# Fitting a helical minibinder to a DUF1579 protein

The target, a bacterial DUF1579 domain-containing protein: MKYLTILVLILLTSIAYSAEESIQTPPCSGEEYNQFDFWVGEWEVFNPEGQKVGENKVEKILGGCSVQENWVGESGNIGHSFNIYDRTTASWHQTWVDNSGTLLKLNGALSHRSMILQGVTKGPKGPVLNQITWTPKEDGTVKQLWEVSVNKGGTWVTVFDGTYKKKQIEGE

The starting design, a 70-residue minibinder: GEDDKEIKAALRYILFAGNPDALARLVQRNDPKRLVKLLKKFMGMSEKQAKKFIKMFLEQLDDDDDDDDD

Predicted complex (target, then binder):
């Protein structure tokens, strides 16, 4: 009887420790890690004239620490990005790679309701400034606007203007 | 087709130092209506945005000689 009572108490304390550890707040659970969640989903993407230009599967991964993009363009362009809130800089980072050998690195932050990421690439005549803006809309769509400057910010030109529409889920 | 591959390579050239040969072929063909159509279809641009991008692209080519003065 003593040994069964002691064994049961030991088992109960072990269960309590496991339950306490399992209830701990997960890593990357701060509000800032959710700032890009509006982009999470399975999307069809359209240009401003209503033509479909691709599909994007955007996933929250690594226990909520990162957002992964999986782009498949109508042109056969396929690319991936990893997006993370970098706590050391208090800002977001994106690394993009694709099947043309492109490496794009962007950093930025949420500003008002939009995620704004920026980076510099090397063009044939010198640096190319890049800015990409994701804006969630009240109807559940997301606008993605990619602008570039080849003259150090003197003028900006759009190179992608997409509207993300959630793929229809039958019966949802 | 092959023109679609050349357009994609030219866009990569201006943005990411991609394929200059595809760019040169596109410029030599001098078919801005076709370039606009492909930009709208493959790059998520409107007609107005595509025309503005082409203008920027052509201006970079015209500045080639001015960038050599050191």
């Amino acid at each position: 009887m003593k040994y069964l009572t002691i064994l049961v108490l030991i088992l109960l304390t072990s269960i309590a420790y496991s339950a306490e550890e399992s209830i701990q707040t997960p890593p990357c659970s701060g509000e800032e890690y959710n700032q890009f969640d509006f982009w999470v989903g399975e999307w069809e993407v359209f240009n401003p004239e209503g033509q479909k230009v691709g599909e994007n599967k955007v996933e929250k991964i690594l226990g909520g620490c990162s957002v992964q993009e999986n782009w498949v363009g109508e042109s056969g362009n396929i690319g991936h990005s990893f997006n993370i809130y970098d706590r050391t800089t208090a800002s977001w980072h994106q690394t993009w790679v694709d099947n043309s050998g492109t490496l794009l690195k962007l950093n930025g932050a949420l500003s008002h309701r939009s995620m704004i990421l920026q980076g510099v690439t090397k063009g044939p005549k010198g640096p190319v400034l890049n800015q990409i803006t994701w804006t969630p809309k009240e109807d559940g769509t997301v606008k993605q606007l990619w602008e570039v400057s080849v003259n150090k910010g003197g003028t900006w030109v759009t190179v992608f203007d997409g509207t993300y529409k959630k793929k229809q889920i039958e019966g949802e | 087709g092959e023109d679609d591959k050349e357009i994609k390579a030219a866009l990569r050239y201006i943005l990411f130092a991609g394929n200059p040969d595809a760019l040169a072929r596109l410029v030599q063909r001098n078919d801005p209506k076709r370039l606009v159509k492909l930009l709208k279809k493959f790059m998520g641009m409107s007609e107005k945005q595509a025309k503005k991008f082409i203008k920027m692209f052509l201006e970079q080519l015209d500045d080639d000689d001015d960038d050599d003065d050191d």

The site centers on target strands carrying the hydrophobic Trp146, Val148, Val157 and Val159. Around them lie polar residues, including Asp98, Thr121 and Asp161, and loops bearing Glu49, Ser75, Pro124 and Lys125. The binder meets this surface with helices 1, 3 and 4 and the loop between the latter two.

All structures and binding outcomes here are computed predictions, not measurements. Each variant is built on, and compared with, the best design so far, called the template.

## Helix 1 and the glycine loop

The first variant changes binder isoleucine 14 to valine and alanine 17 to serine, both in helix 1. Ile14 grazes the target's Gly123, Pro124 and Val128, and Ala17 brushes its Lys122. According to the model, the pair greatly decreases binding, so the template stays. No reliable pose emerges. Both new residues favor helices less, which may matter, but their effects cannot be separated.

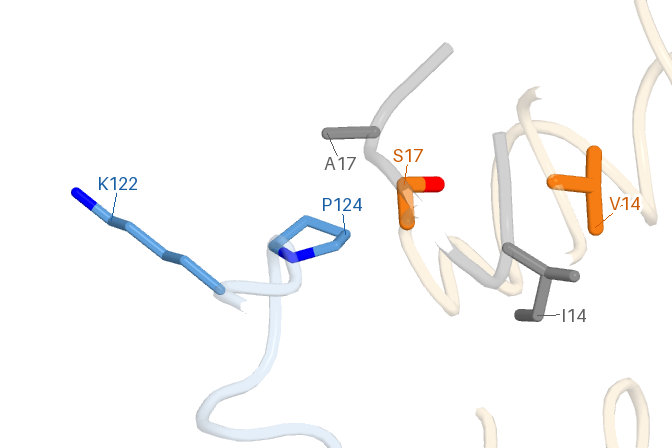
Isoleucine 14 to valine and alanine 17 to serine near target Lys122 and Pro124, with old side chains gray, new ones orange and target residues blue. These views use one predicted model apiece and draw its polar contacts as dashes; the text counts only contacts that most of the models share.

Next comes glycine 44 to leucine, in the loop after helix 3, where the glycine makes a backbone-to-backbone hydrogen bond with target Asp161. The mutation is predicted to be very unfavorable and is dropped. The binder cannot be placed with confidence. Glycine probably permits a turn or a close approach that leucine cannot.

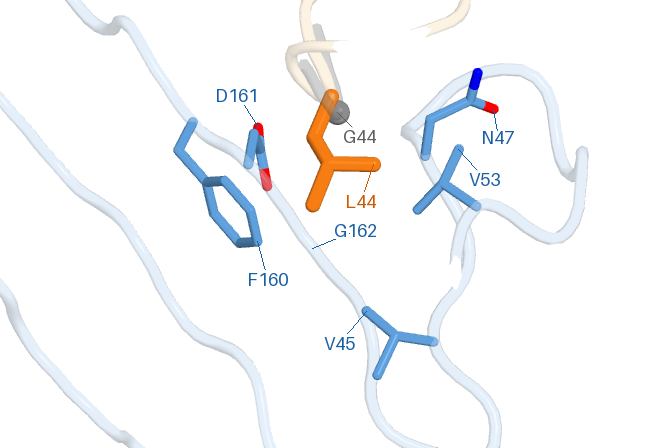
Glycine 44 to leucine, with target Val45, Asn47, Val53, Phe160, Asp161 and Gly162.

## Along helix 4

This variant takes lysine 52 to leucine and glutamine 60 to aspartate. Lys52 hydrogen-bonds to the backbone of target Trp156 and rests on Val157, while Gln60 lies against target Lys125 and Val150. Predicted binding worsens sharply, and neither mutation is kept. There is no dependable pose, though leucine cannot supply the lysine's hydrogen bond and aspartate may weaken the helix.

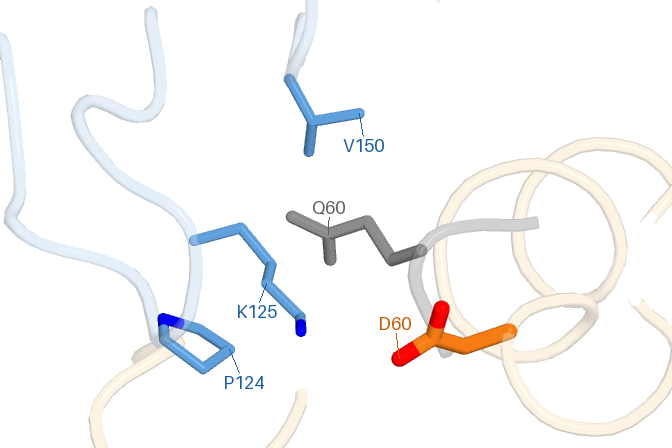
Glutamine 60 to aspartate, laid onto the template's pose beside target Pro124, Lys125 and Val150.

Glutamine 60 to leucine alters the same contact with target Lys125 and Val150, this time alone. The variant is expected to associate about as readily as the template, which stays. Leu60 touches target Pro124 and Lys125, while binder Met56 loses target Val148. The glutamine's amide therefore seems dispensable, pointing to aspartate, the mutation at 52, or both as the previous problem.

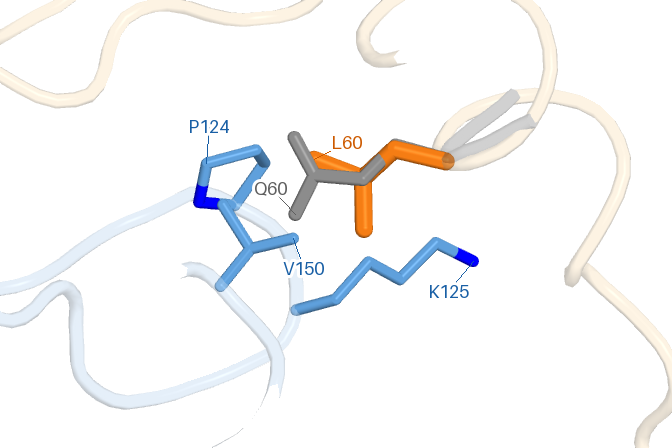
Glutamine 60 to leucine, with target Pro124, Lys125 and Val150.

## The target's proline loops

Tyrosine 13 to glutamine replaces a helix 1 ring that sits against target Pro124. With this change the binder is predicted to hold more loosely, so tyrosine remains. The pose is uncertain. Aromatic rings stack well on proline, and a flexible, polar glutamine may be a poor substitute.

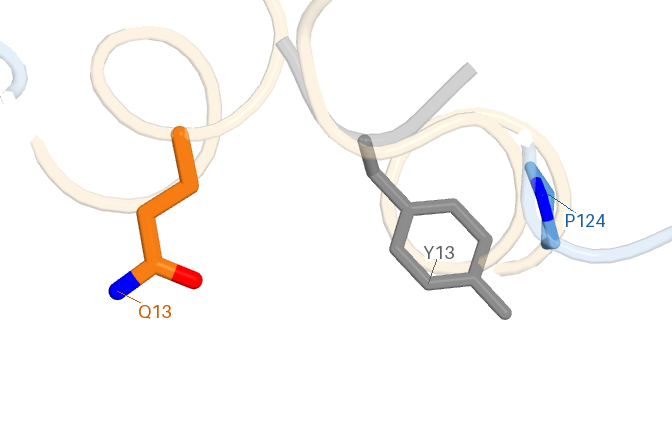
Tyrosine 13 to glutamine, laid onto the template's pose beside target Pro124.

Two binder loop residues change together: serine 46 to arginine and aspartate 64 to serine. Ser46 contacts target Pro48, and Asp64 forms a salt bridge with target Lys125. The model finds much weaker binding, and the pair is discarded. Without a trustworthy pose, crowding by arginine and loss of the salt bridge are both plausible causes.

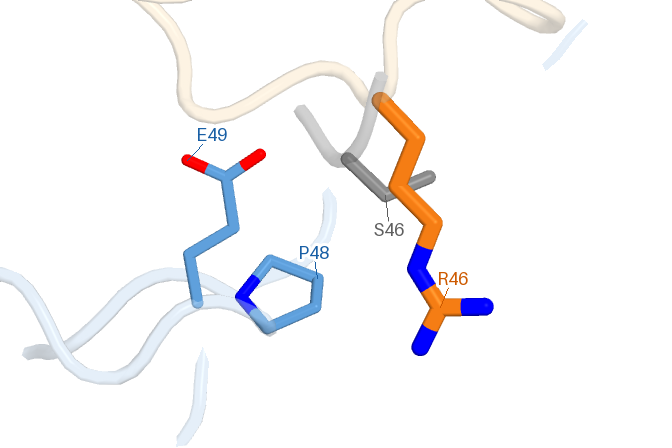
Serine 46 to arginine, with target Pro48 and Glu49.

## The hydrophobic strands and their rim

Leucine 15 to isoleucine, in helix 1, comes with glutamine 49 to histidine, in helix 4. Leu15 covers target Trp146, Val148 and Val159, and its backbone hydrogen-bonds to Thr121. Gln49 touches target Thr158 and hydrogen-bonds to Asp161. The combination is computed to be strongly unfavorable and is not kept. No convincing pose appears, and either mutation could be responsible.

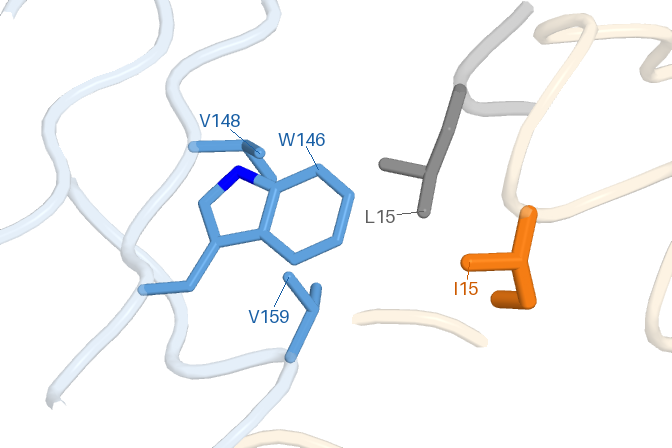
Leucine 15 to isoleucine, laid onto the template's pose beside target Trp146, Val148 and Val159.

Methionine 56 to phenylalanine changes a helix 4 residue lying across target Val148, Val150 and Val157. Predicted binding improves, and this becomes the template. Phe56 meets the same valines, and its broad, rigid ring probably covers them better than flexible methionine. Contacts also move elsewhere: binder Pro20 replaces Tyr13 against target Pro124, and binder Leu15 loses some of its contacts.

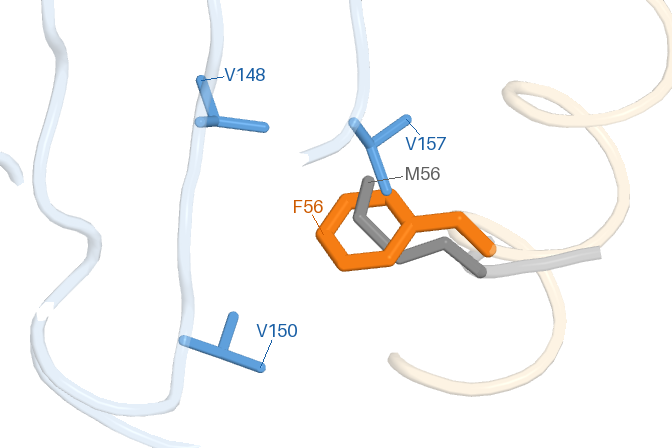
Methionine 56 to phenylalanine, with target Val148, Val150 and Val157.

The next pair is asparagine 19 to aspartate and lysine 40 to arginine. Asn19, in a loop, has no lasting target contact. Lys40, in helix 3, makes a salt bridge with target Glu49 and a backbone hydrogen bond to Asn47. This variant is predicted to associate more readily, and both mutations join the template.

Arg40 keeps both interactions, and Asp19 still lacks a steady partner. The pose shifts, bringing binder Arg12 to target Ser100 and returning binder Tyr13 to target Pro124. The gain may come from this repositioning, since contacts at the mutated positions do not explain it.

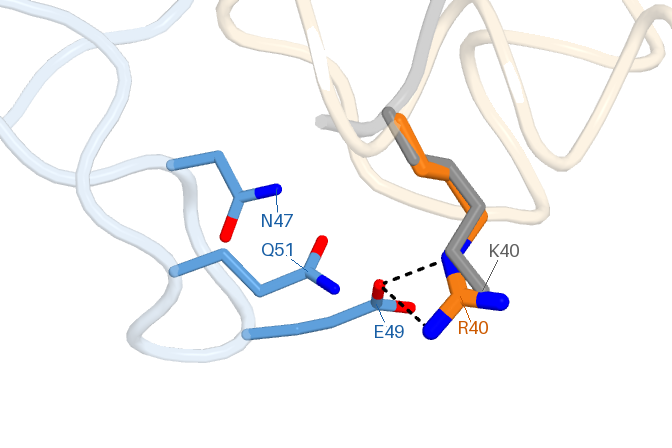
Lysine 40 to arginine, with target Asn47, Glu49 and Gln51.

Tyrosine 13 to arginine is combined with methionine 43 to glutamate. Tyr13 rests on target Pro124, while Met43, in helix 3, skims target Asn47, Val53 and Val159. The resulting binder is modeled as gripping far more loosely and is set aside.

Arg13 finds no stable contact, Glu43 only grazes target Val159, Phe160 and Asp161, and binder Leu15 loses target Trp146. A negative charge between hydrophobic residues and an aspartate is probably costly, as may be the loss of the tyrosine ring.

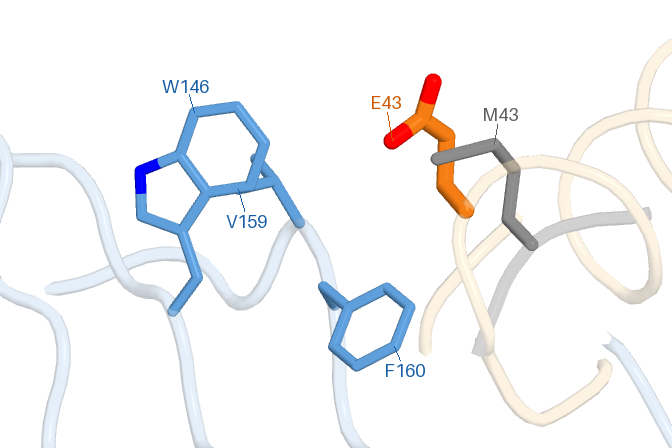
Methionine 43 to glutamate, with target Trp146, Val159 and Phe160.

## Helix 1 and its neighbors

Leucine 15 to isoleucine now appears alone. In this template, Leu15 contacts target Trp146 and Val148, with a backbone hydrogen bond to Thr121. According to the model, binding increases, and the mutation is carried forward.

Ile15 sits on target Trp146 and Val159. Binder Phe16 takes up the backbone bond to target Thr121, and binder Lys8 gains a hydrogen bond to target Ser75. Branching next to the backbone may suit this spot. The earlier loss could reflect histidine 49, although the template has also changed since then.

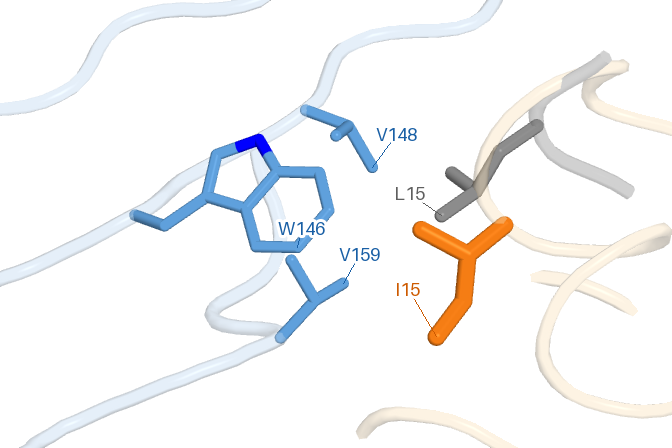
Leucine 15 to isoleucine, with target Trp146, Val148 and Val159.

Isoleucine 15 to valine trims a carbon from the side chain on target Trp146 and Val159. The mutation is predicted to be roughly neutral, and isoleucine stays. Val15 reaches the same partners, suggesting that the shared branched shape matters more than the extra carbon.

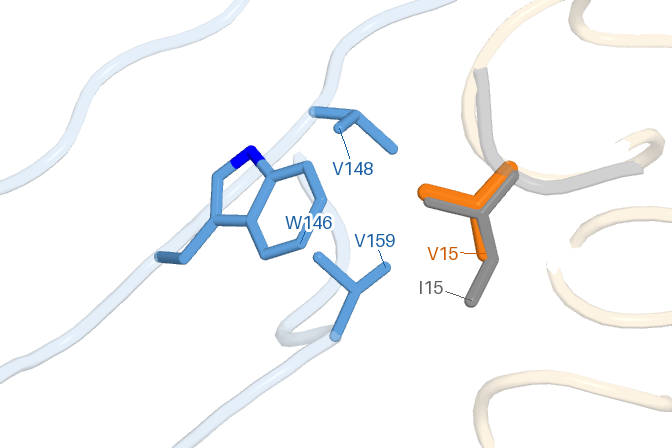
Isoleucine 15 to valine, with target Trp146, Val148 and Val159.

Aspartate 19 to threonine accompanies phenylalanine 42 to tyrosine. Asp19 by now touches target Pro124, and Phe42, in helix 3, leans on target Ser75. Computed binding worsens greatly, so the template stands. Both new residues keep those partners, and the contacts offer no clear explanation. The lost charge or the added ring hydroxyl could be at fault.

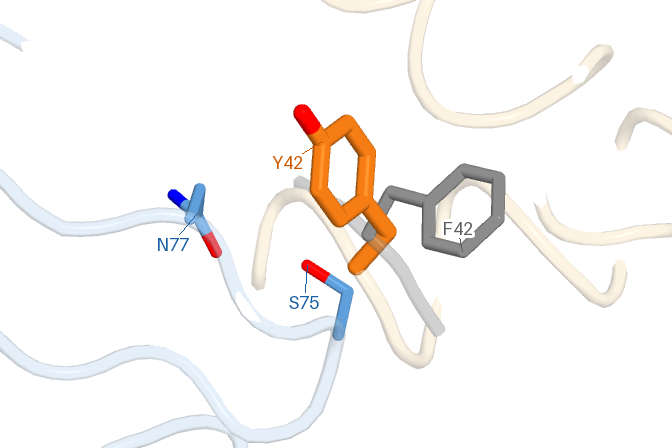
Phenylalanine 42 to tyrosine, with target Ser75 and Asn77.

Another variant changes phenylalanine 16 to leucine and phenylalanine 57 to methionine. Phe16 contacts target Thr102, Leu104 and Trp146 and bonds through its backbone to Thr121. Phe57, in helix 4, meets target Val150. The variant is expected to associate more readily and becomes the template.

Leu16 retains all those partners except Leu104, and Met57 only brushes Val150. Meanwhile binder Arg40 regains its backbone bond to target Asn47, and binder Gln49 reaches target Thr158. Smaller side chains may let the binder settle better, but neither mutation can be credited alone.

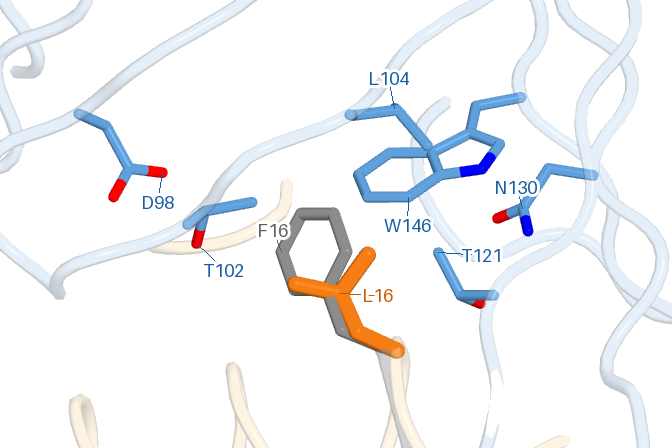
Phenylalanine 16 to leucine, with target Asp98, Thr102, Leu104, Thr121, Asn130 and Trp146.

Alanine 10 to leucine enlarges a helix 1 residue with no persistent target contact. The binder is predicted to bind much as before, and alanine is retained. Leu10 also makes no steady contact, which likely explains the indifference.

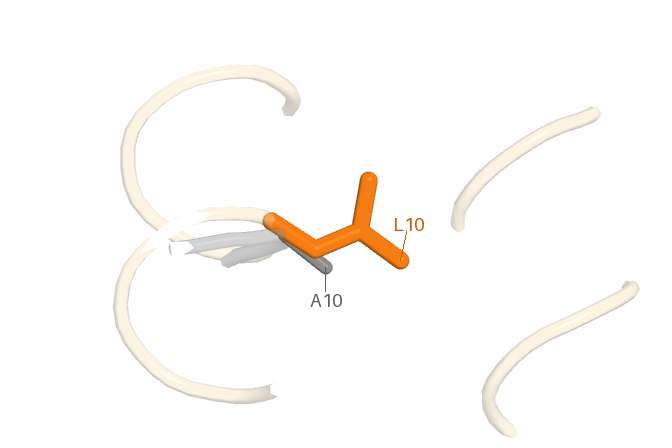
Alanine 10 to leucine, with no target residue close enough to be drawn.

## The whole interface

The best design overall: GEDDKEIKAALRYIILAGDPDALARLVQRNDPKRLVKLLRKFMGMSEKQAKKFIKFMLEQLDDDDDDDDD

It carries Ile15, Leu16, Asp19, Arg40, Phe56 and Met57. Its predicted binding is far better than the starting design's, and its interface is modeled with confidence.

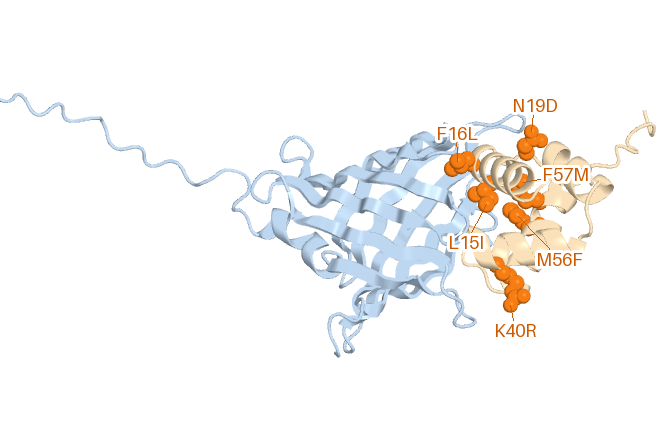
The final complex, with the target pale blue, the binder pale orange and side chains that differ from the start as orange spheres.

The predictions favor hydrophobic side chains fitted to the target's strands. Binder position 15 suits isoleucine or valine against target Trp146 and Val159, a patch also covered by binder Met43. Position 56 suits phenylalanine against target Val150 and Val157. More bulk is not always favored, since leucine 16 with methionine 57 outperforms two phenylalanines.

Around this core, the favored design pairs binder Arg12 with target Asp98 and binder Arg40 with target Glu49, while binder Gly44 and Gln49 hydrogen-bond to target Asp161. Positions 10 and 60 tolerate leucine without predicted gain.

The clearest things to avoid are a bulky residue at 44 and, where Tyr13 meets target Pro124, a flexible polar replacement for its ring. Paired mutations also counsel caution, less certainly, about glutamate at 43, arginine at 46, histidine at 49, and threonine at 19 with tyrosine at 42.